The target is vacuolar assembly protein DID2 from Ustilaginomycotina.

Target sequence: MSGLEKSLFQLKSTAKSLQRQAKKAAKDEVAEKAKLKKALARGNTKRARIYASNAIRKKNESLNLLRLGSRVDAVSSRVETAVTMRQVTGSMTSVVKGMDRAMESMNLDRIALVMDKFENQFEDMDAQTSYMESSHPQGSCHQAHSRERCRHWC

Starting binder sequence: SDEEELEEFLEEKLRFQRDILYEMLEIIEFVKDSNPDLFKQLVKIFLQIFKAFVEEIDDDDDDDSEVVKKYKKRLERILEKAFKKFLKIIE

Folding the sequences together gives this model.
Amino acid sequence: MSGLEKSLFQLKSTAKSLQRQAKKAAKDEVAEKAKLKKALARGNTKRARIYASNAIRKKNESLNLLRLGSRVDAVSSRVETAVTMRQVTGSMTSVVKGMDRAMESMNLDRIALVMDKFENQFEDMDAQTSYMESSHPQGSCHQAHSRERCRHWC
Amino acid sequence: SDEEELEEFLEEKLRFQRDILYEMLEIIEFVKDSNPDLFKQLVKIFLQIFKAFVEEIDDDDDDDSEVVKKYKKRLERILEKAFKKFLKIIE
Repeated sequence: MSGLEKSLFQLKSTAKSLQRQAKKAAKDEVAEKAKLKKALARGNTKRARIYASNAIRKKNESLNLLRLGSRVDAVSSRVETAVTMRQVTGSMTSVVKGMDRAMESMNLDRIALVMDKFENQFEDMDAQTSYMESSHPQGSCHQAHSRERCRHWC
Repeated sequence: SDEEELEEFLEEKLRFQRDILYEMLEIIEFVKDSNPDLFKQLVKIFLQIFKAFVEEIDDDDDDDSEVVKKYKKRLERILEKAFKKFLKIIE
């Protein structure tokens, strides 16, 4: 499963989780309204105000969770389209075949090394990535230098 | 022509890629302080997507046409801007 397809699955799962959380907040609102009704029947105005405030807060929480879920789901739909576009682009870019497939296989090891570098930098999570921001000689124009590191035994 | 069709397709793909990255960042920034668990999950997903897009520009295929080279250069710029914004958000 590609990283983009994995991300698609995780986004859809996250959107569903937000929907479930919104449903729980909606149930909590109903519970607060029930407490409010009882407090009003007993003439306890002070508790009634608290329960009313709590109900409003739970309603707003539920609505915010629904909005977040919709935004995440919209991103998931765009990622799904991007997965489809990636597959088409992969089949369209240079219908290159023949002998050079062995060389492309060897390039996959280089790609994996680059990905490991990014993963290690992001795992530091100190909000600063000296690898991406530091001006290495090969990175004088940032990532545009690509020659050196992308050229290999290809 | 096939070249014009490819260029039009790649321009649309760039719009989707940019929208994905910036929409993710907006949501991440919105939930940063209010929903820490969601924040961490979305950051992980953002980095996975970012890495997947980097794979498209970090290849060494010298057979790339001028249209594909232009696409990769534009994607590289989008990725650079998105990553700078990401770093500001997580600070």

Every structure and outcome described here was predicted by a model, and none was measured in an experiment.

## Trial 1: E23→I, K44→Y, I45→V, E80→M

Binder I45 lay against target S7, Q10 and L11, while binder E23 grazed target V75 and R78. The binder's K44 and E80 had no lasting contacts. With these four mutations, the target was predicted to find the binder a far looser partner. No reliable binding arrangement emerged. Shortening I45 may have cost packing, but its effect could not be separated from the others.

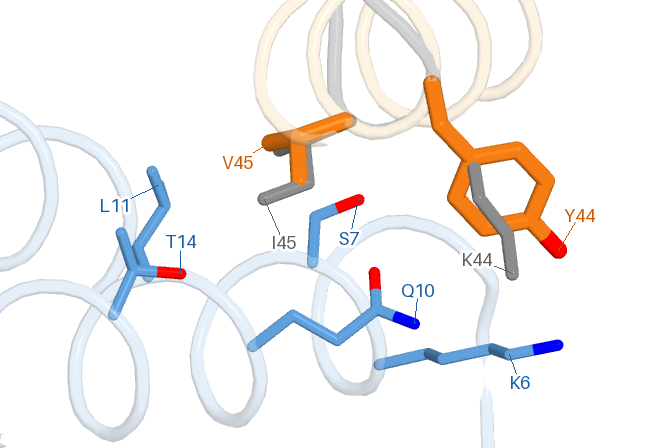
I45→V and K44→Y overlaid on the earlier pose near target S7, Q10 and L11, with old side chains gray, new ones orange and target residues blue. Each close-up shows one of several predicted models, with close polar atoms joined by dashes; the text counts only contacts that most of the models share.

## Trial 2: E12→I, I27→Y

On the binder's first helix, E12 rested on target M85, and I27 on target R71 and V72. When isoleucine and tyrosine were introduced, the predicted complex was far weaker. The binder could not be placed with confidence. Perhaps tyrosine's ring fitted poorly in a space that suited isoleucine.

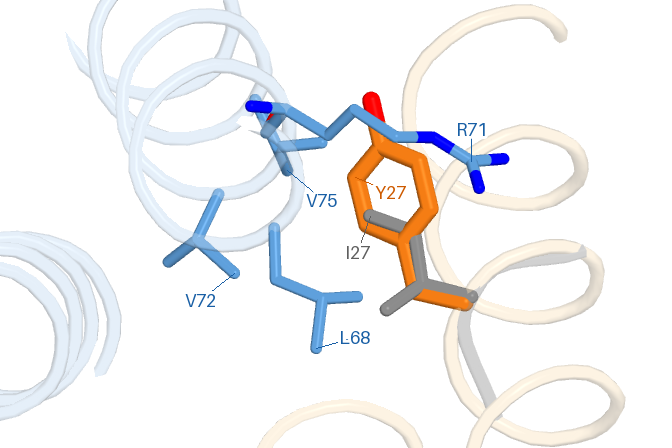
I27→Y overlaid on the earlier pose beside target L68, R71, V72 and V75.

## Trial 3: E55→D, E56→M, D58→E, I90→M

Binder E55 formed a salt bridge with target R86, which binder E56 only brushed. The other two sites had no stable partners. This variant was expected to bind more weakly than the starting design. The binder shifted, bringing its M56 against target R86 and its M90 against target F118, but the shorter D55 lost the bridge. The added packing apparently did not compensate.

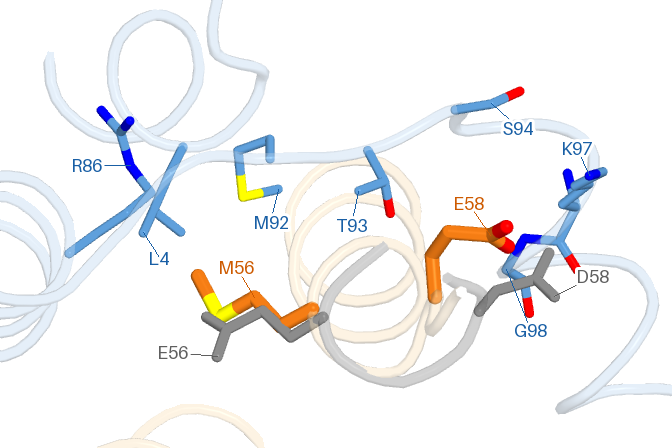
D58→E and E56→M in the new pose, near target R86 and S94.

## Trial 4: Q48→H, E55→R

Binder Q48 hydrogen-bonded to target S7 and Q10, and binder E55 paired with target R86. With both replaced, the binder was predicted to bind less avidly. It moved, leaving H48 with faint contacts and R55 with no steady ones. Histidine may have lacked glutamine's bonding geometry, and arginine could not replace an acid opposite a positive charge.

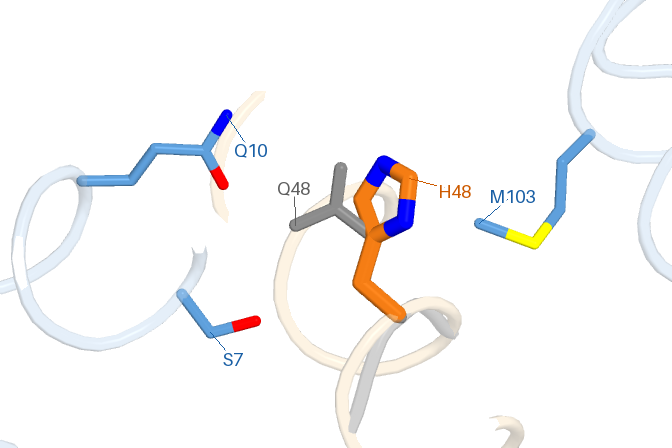
Q48→H in the new pose, with target S7 and Q10.

## Trial 5: Q41→L, I45→D

Binder Q41 skimmed target Q10 and T14, one helical turn from where binder I45 met target S7, Q10 and L11. Once leucine and aspartate were engineered in, the binder was modelled as a far looser partner. It had no dependable pose. A charge beside target L11 was a plausible cause, since burying aspartate strips away its water.

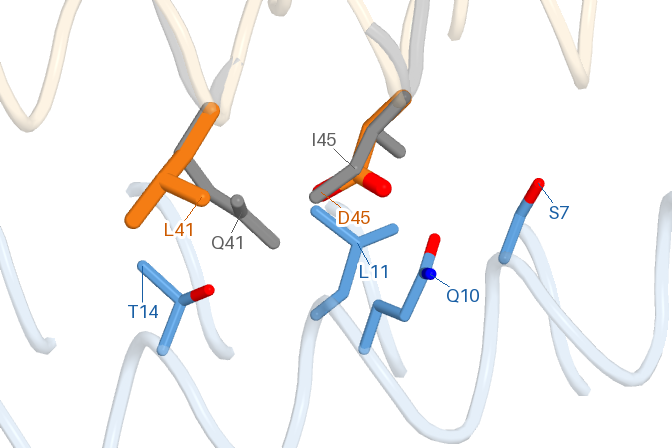
I45→D and Q41→L overlaid on the earlier pose near target Q10, L11 and T14.

## Trial 6: L10→V, K13→R, F16→S, E56→S

Binder F16 covered target R78, T81 and M85, and binder K13 touched target M85 and hydrogen-bonded to T89. Binder L10 and E56 grazed target T89 and R86, respectively. When the mutations were introduced, the computed complex was weaker. In the altered pose, binder S16 only brushed target R78 and A82, and the other three had no steady contacts. Losing the broad aromatic surface probably contributed.

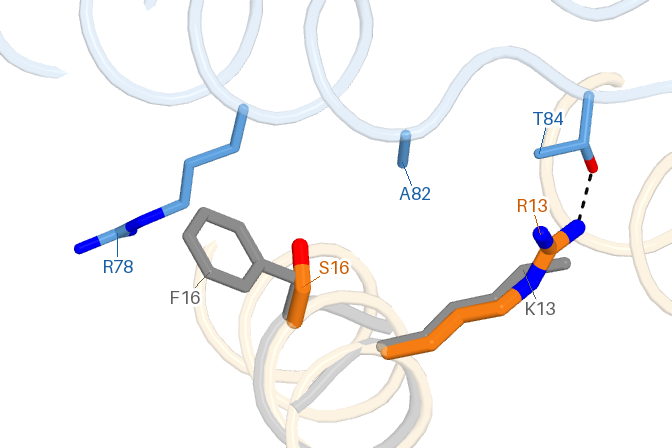
K13→R and F16→S in the new pose, with target R78, A82 and T84.

## Trial 7: F9→H, I20→E, E26→D, F83→M

The binder's F9 lay on target M85, V88 and T89, its I20 on target R78 and V79, and its E26 paired with target R71. Binder F83 had no regular partner. This variant was expected to bind far more weakly than the starting design. No trustworthy pose remained. Charged glutamate beside target V79 was one likely liability, and the shorter acid at position 26 another.

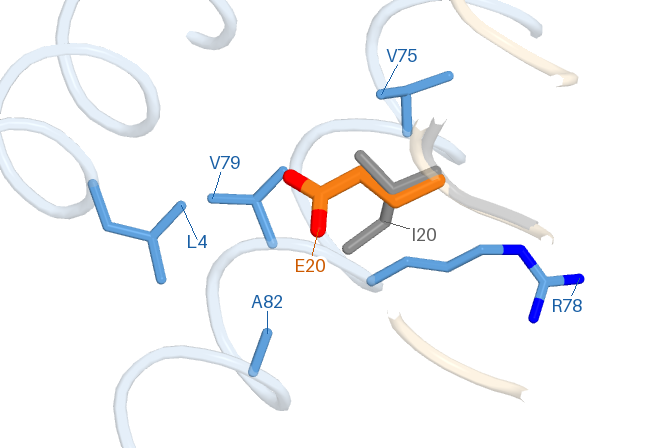
I20→E overlaid on the earlier pose among target V75, R78 and V79.

## Trial 8: D60→I, E80→K

Neither D60, in a binder loop, nor E80, on its third helix, consistently touched the target. With both mutated, the binder was predicted to bind less avidly. Its position changed, yet neither new side chain found a steady partner. The contacts did not explain this result.

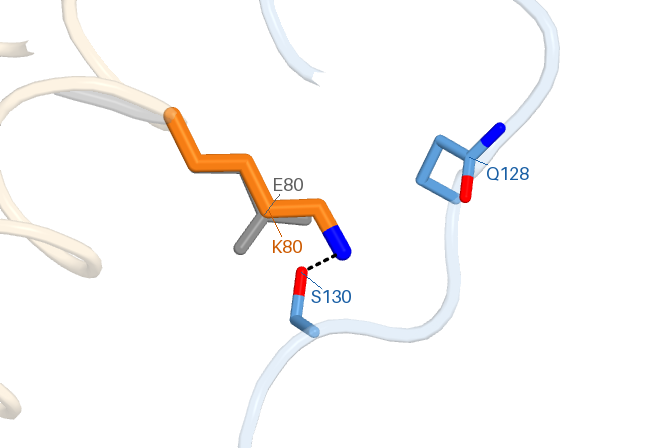
E80→K in the new pose, with target Q128 and S130.

## Trial 9: I27→V, K84→R

Binder I27 spanned target R71 and V72, whereas binder K84 made no lasting contact. With valine and arginine built in, the target was predicted to find the binder a looser partner. The pose changed, and binder V27 retained only target R71. Valine is one carbon smaller, so this result, like trial 2, hinted at a site sensitive to size.

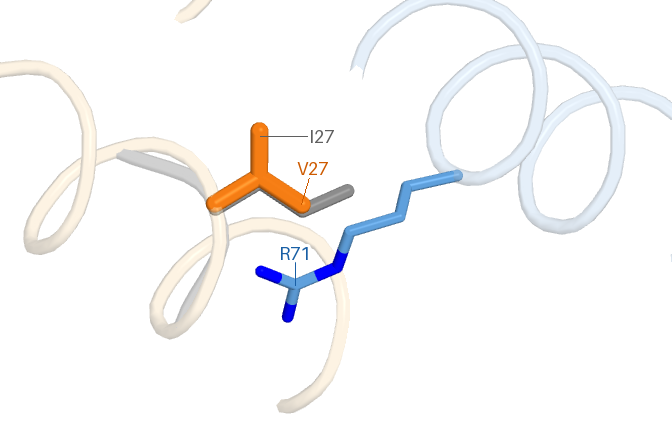
I27→V in the new pose, beside target R71.

## Trial 10: E12→R, I45→L, E55→F, E76→D

The binder's E12 touched target M85, its I45 met target S7, Q10 and L11, and its E55 bridged to target R86. Binder E76 had no stable partner. When all four were changed, the modelled complex was weaker. The binder shifted, settling L45 against target L8, L11 and V79, while its R12 and F55 made no steady contacts. The lost salt bridge or leucine's different branching could have been responsible.

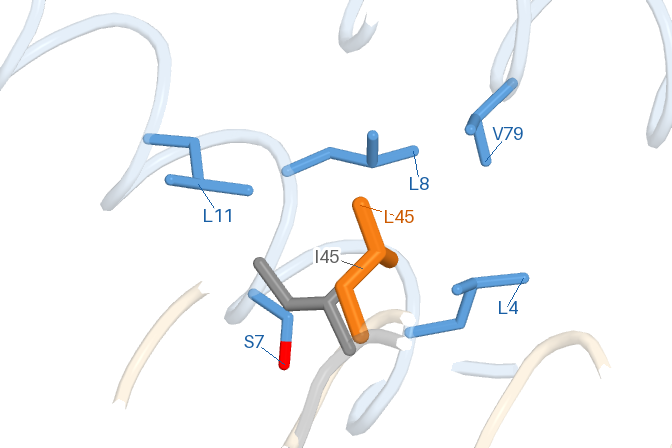
I45→L in the new pose, among target L8, L11 and V79.

## Trial 11: L10→K, K13→F, F53→L, E76→I

Binder K13 engaged target M85 and T89, binder L10 grazed that same T89, and binder F53 rested on target L4. Binder E76 lacked a steady contact. This variant was expected to bind more weakly than the starting design, still the best design so far. Binder F13 spread over target A82, M85 and R86, but the pose shifted and binder L53 lost target L4. New packing in one place seemingly failed to offset losses elsewhere.

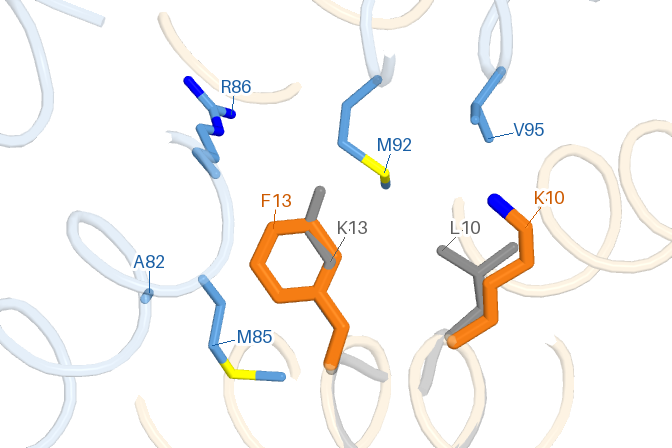
K13→F and L10→K in the new pose, near target A82, M85 and R86.

## Trial 12: E3→R, Q41→K

Binder E3 had no lasting partner, and binder Q41 only skimmed target Q10 and T14. With two basic residues in their place, the binder was predicted to bind more avidly. In an adjusted pose, its R3 formed a salt bridge with target D100, its K41 lay against target T14, and its F9 reached target M92. Reversing the charge at position 3 plausibly added an anchor, though neither mutation was tested alone. Both were carried forward.

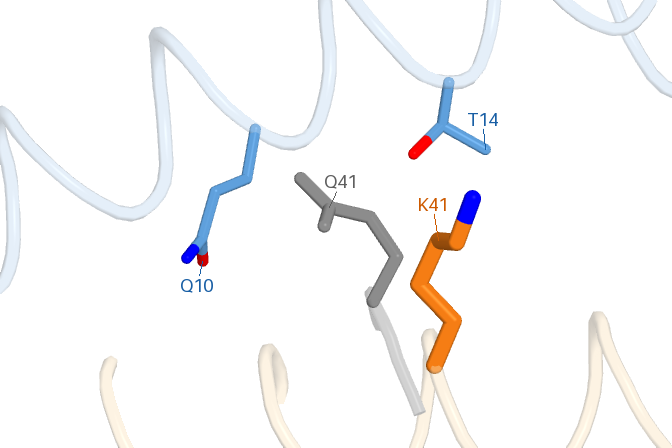
Q41→K beside target Q10 and T14.

## Trial 13: D2→P, F9→L, N35→Y, A52→D

In the best design so far, D2 touched target V95, F9 covered target M85, V88, T89 and M92, and A52 met target L4. Binder N35 had no steady contact. With these mutations engineered in, the target was predicted to find the binder a tighter partner.

Binder D52 hydrogen-bonded to the backbone of target G3 and L4 and formed a salt bridge with target R86. Aspartate suits the exposed backbone amides at the start of a helix, which may have helped here. Binder P2 met target M99 and binder Y35 met target L68, although the smaller L9 kept only light contacts. Credit belonged to the set, and all four were carried forward.

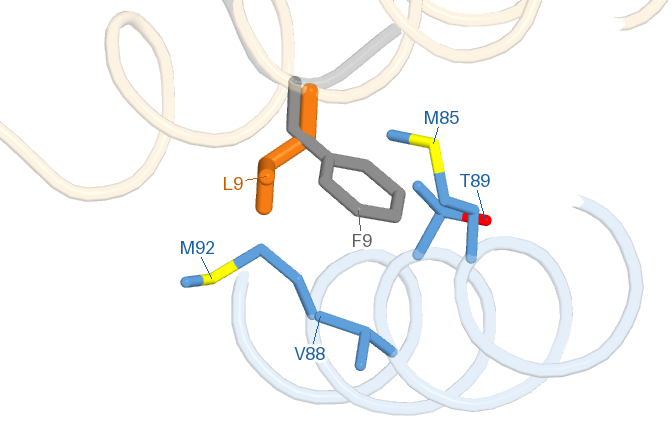
F9→L beside target M85, V88, T89 and M92.

## Trial 14: L9→A, L10→R, F30→Y, K41→I

Binder L9 brushed target M85, V88 and T89, while binder L10, F30 and K41 rested on target T89, L68 and T14, respectively. When the mutations were introduced, the predicted complex was far weaker than the best design so far. Binder Y30 kept target L68, but A9 and R10 disengaged, and the displaced binder lost its bridge to target D100. Removing two leucines may have loosened the start of the first helix.

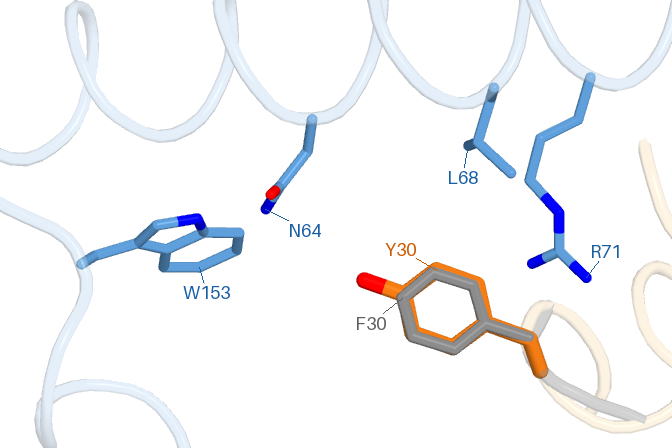
F30→Y in the new pose, near target N64, L68 and R71.

## Trial 15: L6→M, K13→V, F16→L, Q48→Y

Binder L6, K13 and F16 lined the target from R78 to V96, and binder Q48 hydrogen-bonded to target G3, S7 and Q10. This variant was expected to bind more weakly than the best design so far. The binder moved, its Y48 traded those bonds for contact with target M115, and its R3 lost target D100. Tyrosine was possibly too bulky for glutamine's polar niche.

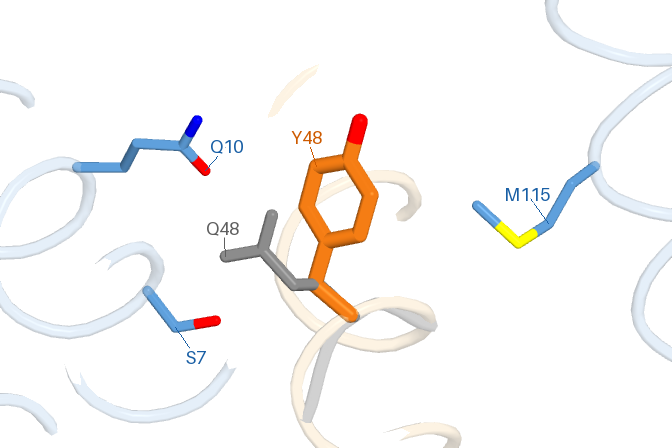
Q48→Y in the new pose, with target S7, Q10 and M115.

## Trial 16: L9→N, I27→D

Binder L9 lightly touched target M85, V88 and T89, and binder I27 sat against target R71 and V72. With both made polar, the binder was predicted to bind far less avidly. No convincing pose was found. Despite the charge on target R71, this site probably needed a nonpolar surface against the arginine's stem and the neighboring valine.

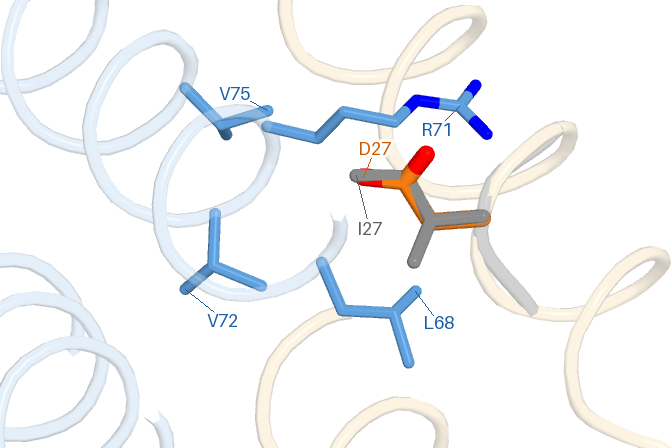
I27→D overlaid on the earlier pose beside target R71 and V72.

## Trial 17: R3→L, K13→T

Binder R3 paired with target D100, and binder K13 lay on target M85 and R86, close to the latter's like charge. With leucine and threonine built in, the binder was modelled as a looser partner. Its L3 merely grazed target V96, and its T13 target M85 and T89. Any relief from repulsion was apparently outweighed by the lost bridge and packing.

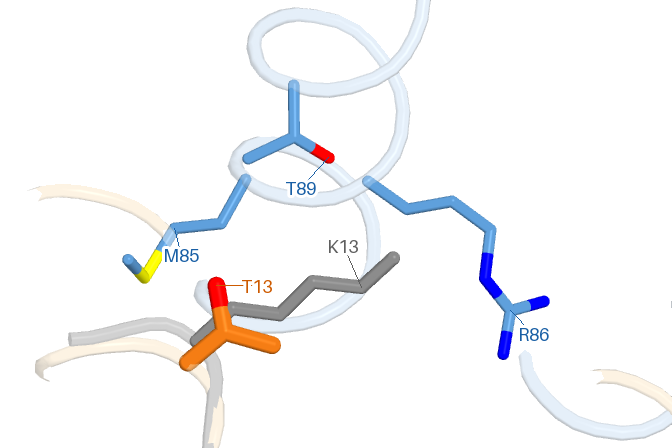
K13→T beside target M85, R86 and T89.

## Trial 18: E12→D, V31→H

Binder E12 rested on target M85, and binder V31 on target L68. When aspartate and histidine were introduced, the computed complex was far weaker. Both kept their partners, but binder F30 lost target L68 and binder K41 lost target T14, while other contacts formed. Histidine may have disturbed the nonpolar cluster, though the contacts did not account for so large a drop.

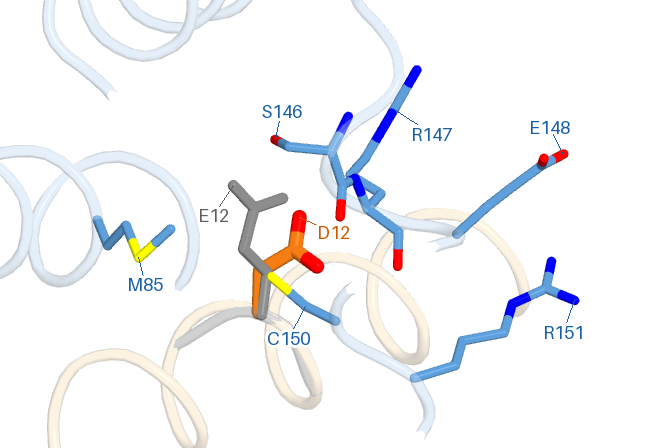
E12→D in the new pose, with target M85, R147 and R151.

## The final design

The best design overall came from trial 13 and combined D2→P, E3→R, F9→L, N35→Y, Q41→K and A52→D. It was predicted to bind far better than the starting design, with a confidently modelled interface.

Final binder sequence: SPREELEELLEEKLRFQRDILYEMLEIIEFVKDSYPDLFKKLVKIFLQIFKDFVEEIDDDDDDDSEVVKKYKKRLERILEKAFKKFLKIIE

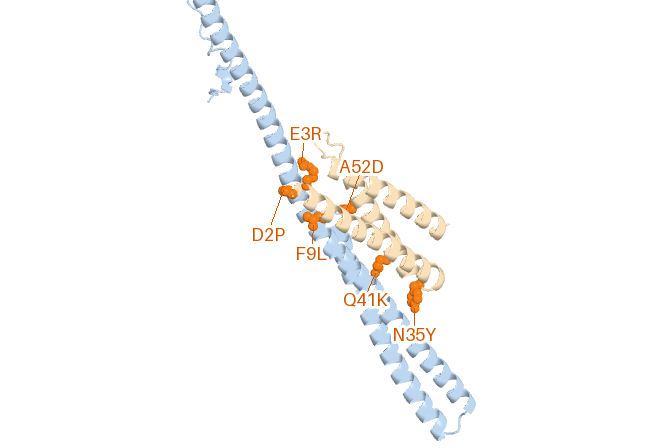
The final complex, with the target pale blue, the binder pale orange and side chains that differ from the start as orange spheres.

## What the predictions favored

The predictions favored a nonpolar strip along the binder's first helix: L6 and L10 near target T89, F16 against target R78, T81 and M85, I20 against target V79, and I27 against target R71 and V72. Binder F30, V31 and Y35 surrounded target L68. On the second helix, binder I45, I49 and F53 covered the target from L4 to L11.

Around that core, they favored matched polar groups: arginine at binder position 3 for target D100, acids at 23 and 26 for target R71, glutamine at 48 for target S7 and Q10, and acids at 52 and 56 for target R86, with binder D52 also bonding to the target's backbone.

They disfavored variants with acids at binder positions 20, 27 or 45, a reshaped I27 or I45, a smaller F16, or replacements for E12, K13 or Q48. Because mutations always came in groups, these preferences remained inferences, but new contacts were generally favored only when the existing core and polar anchors survived.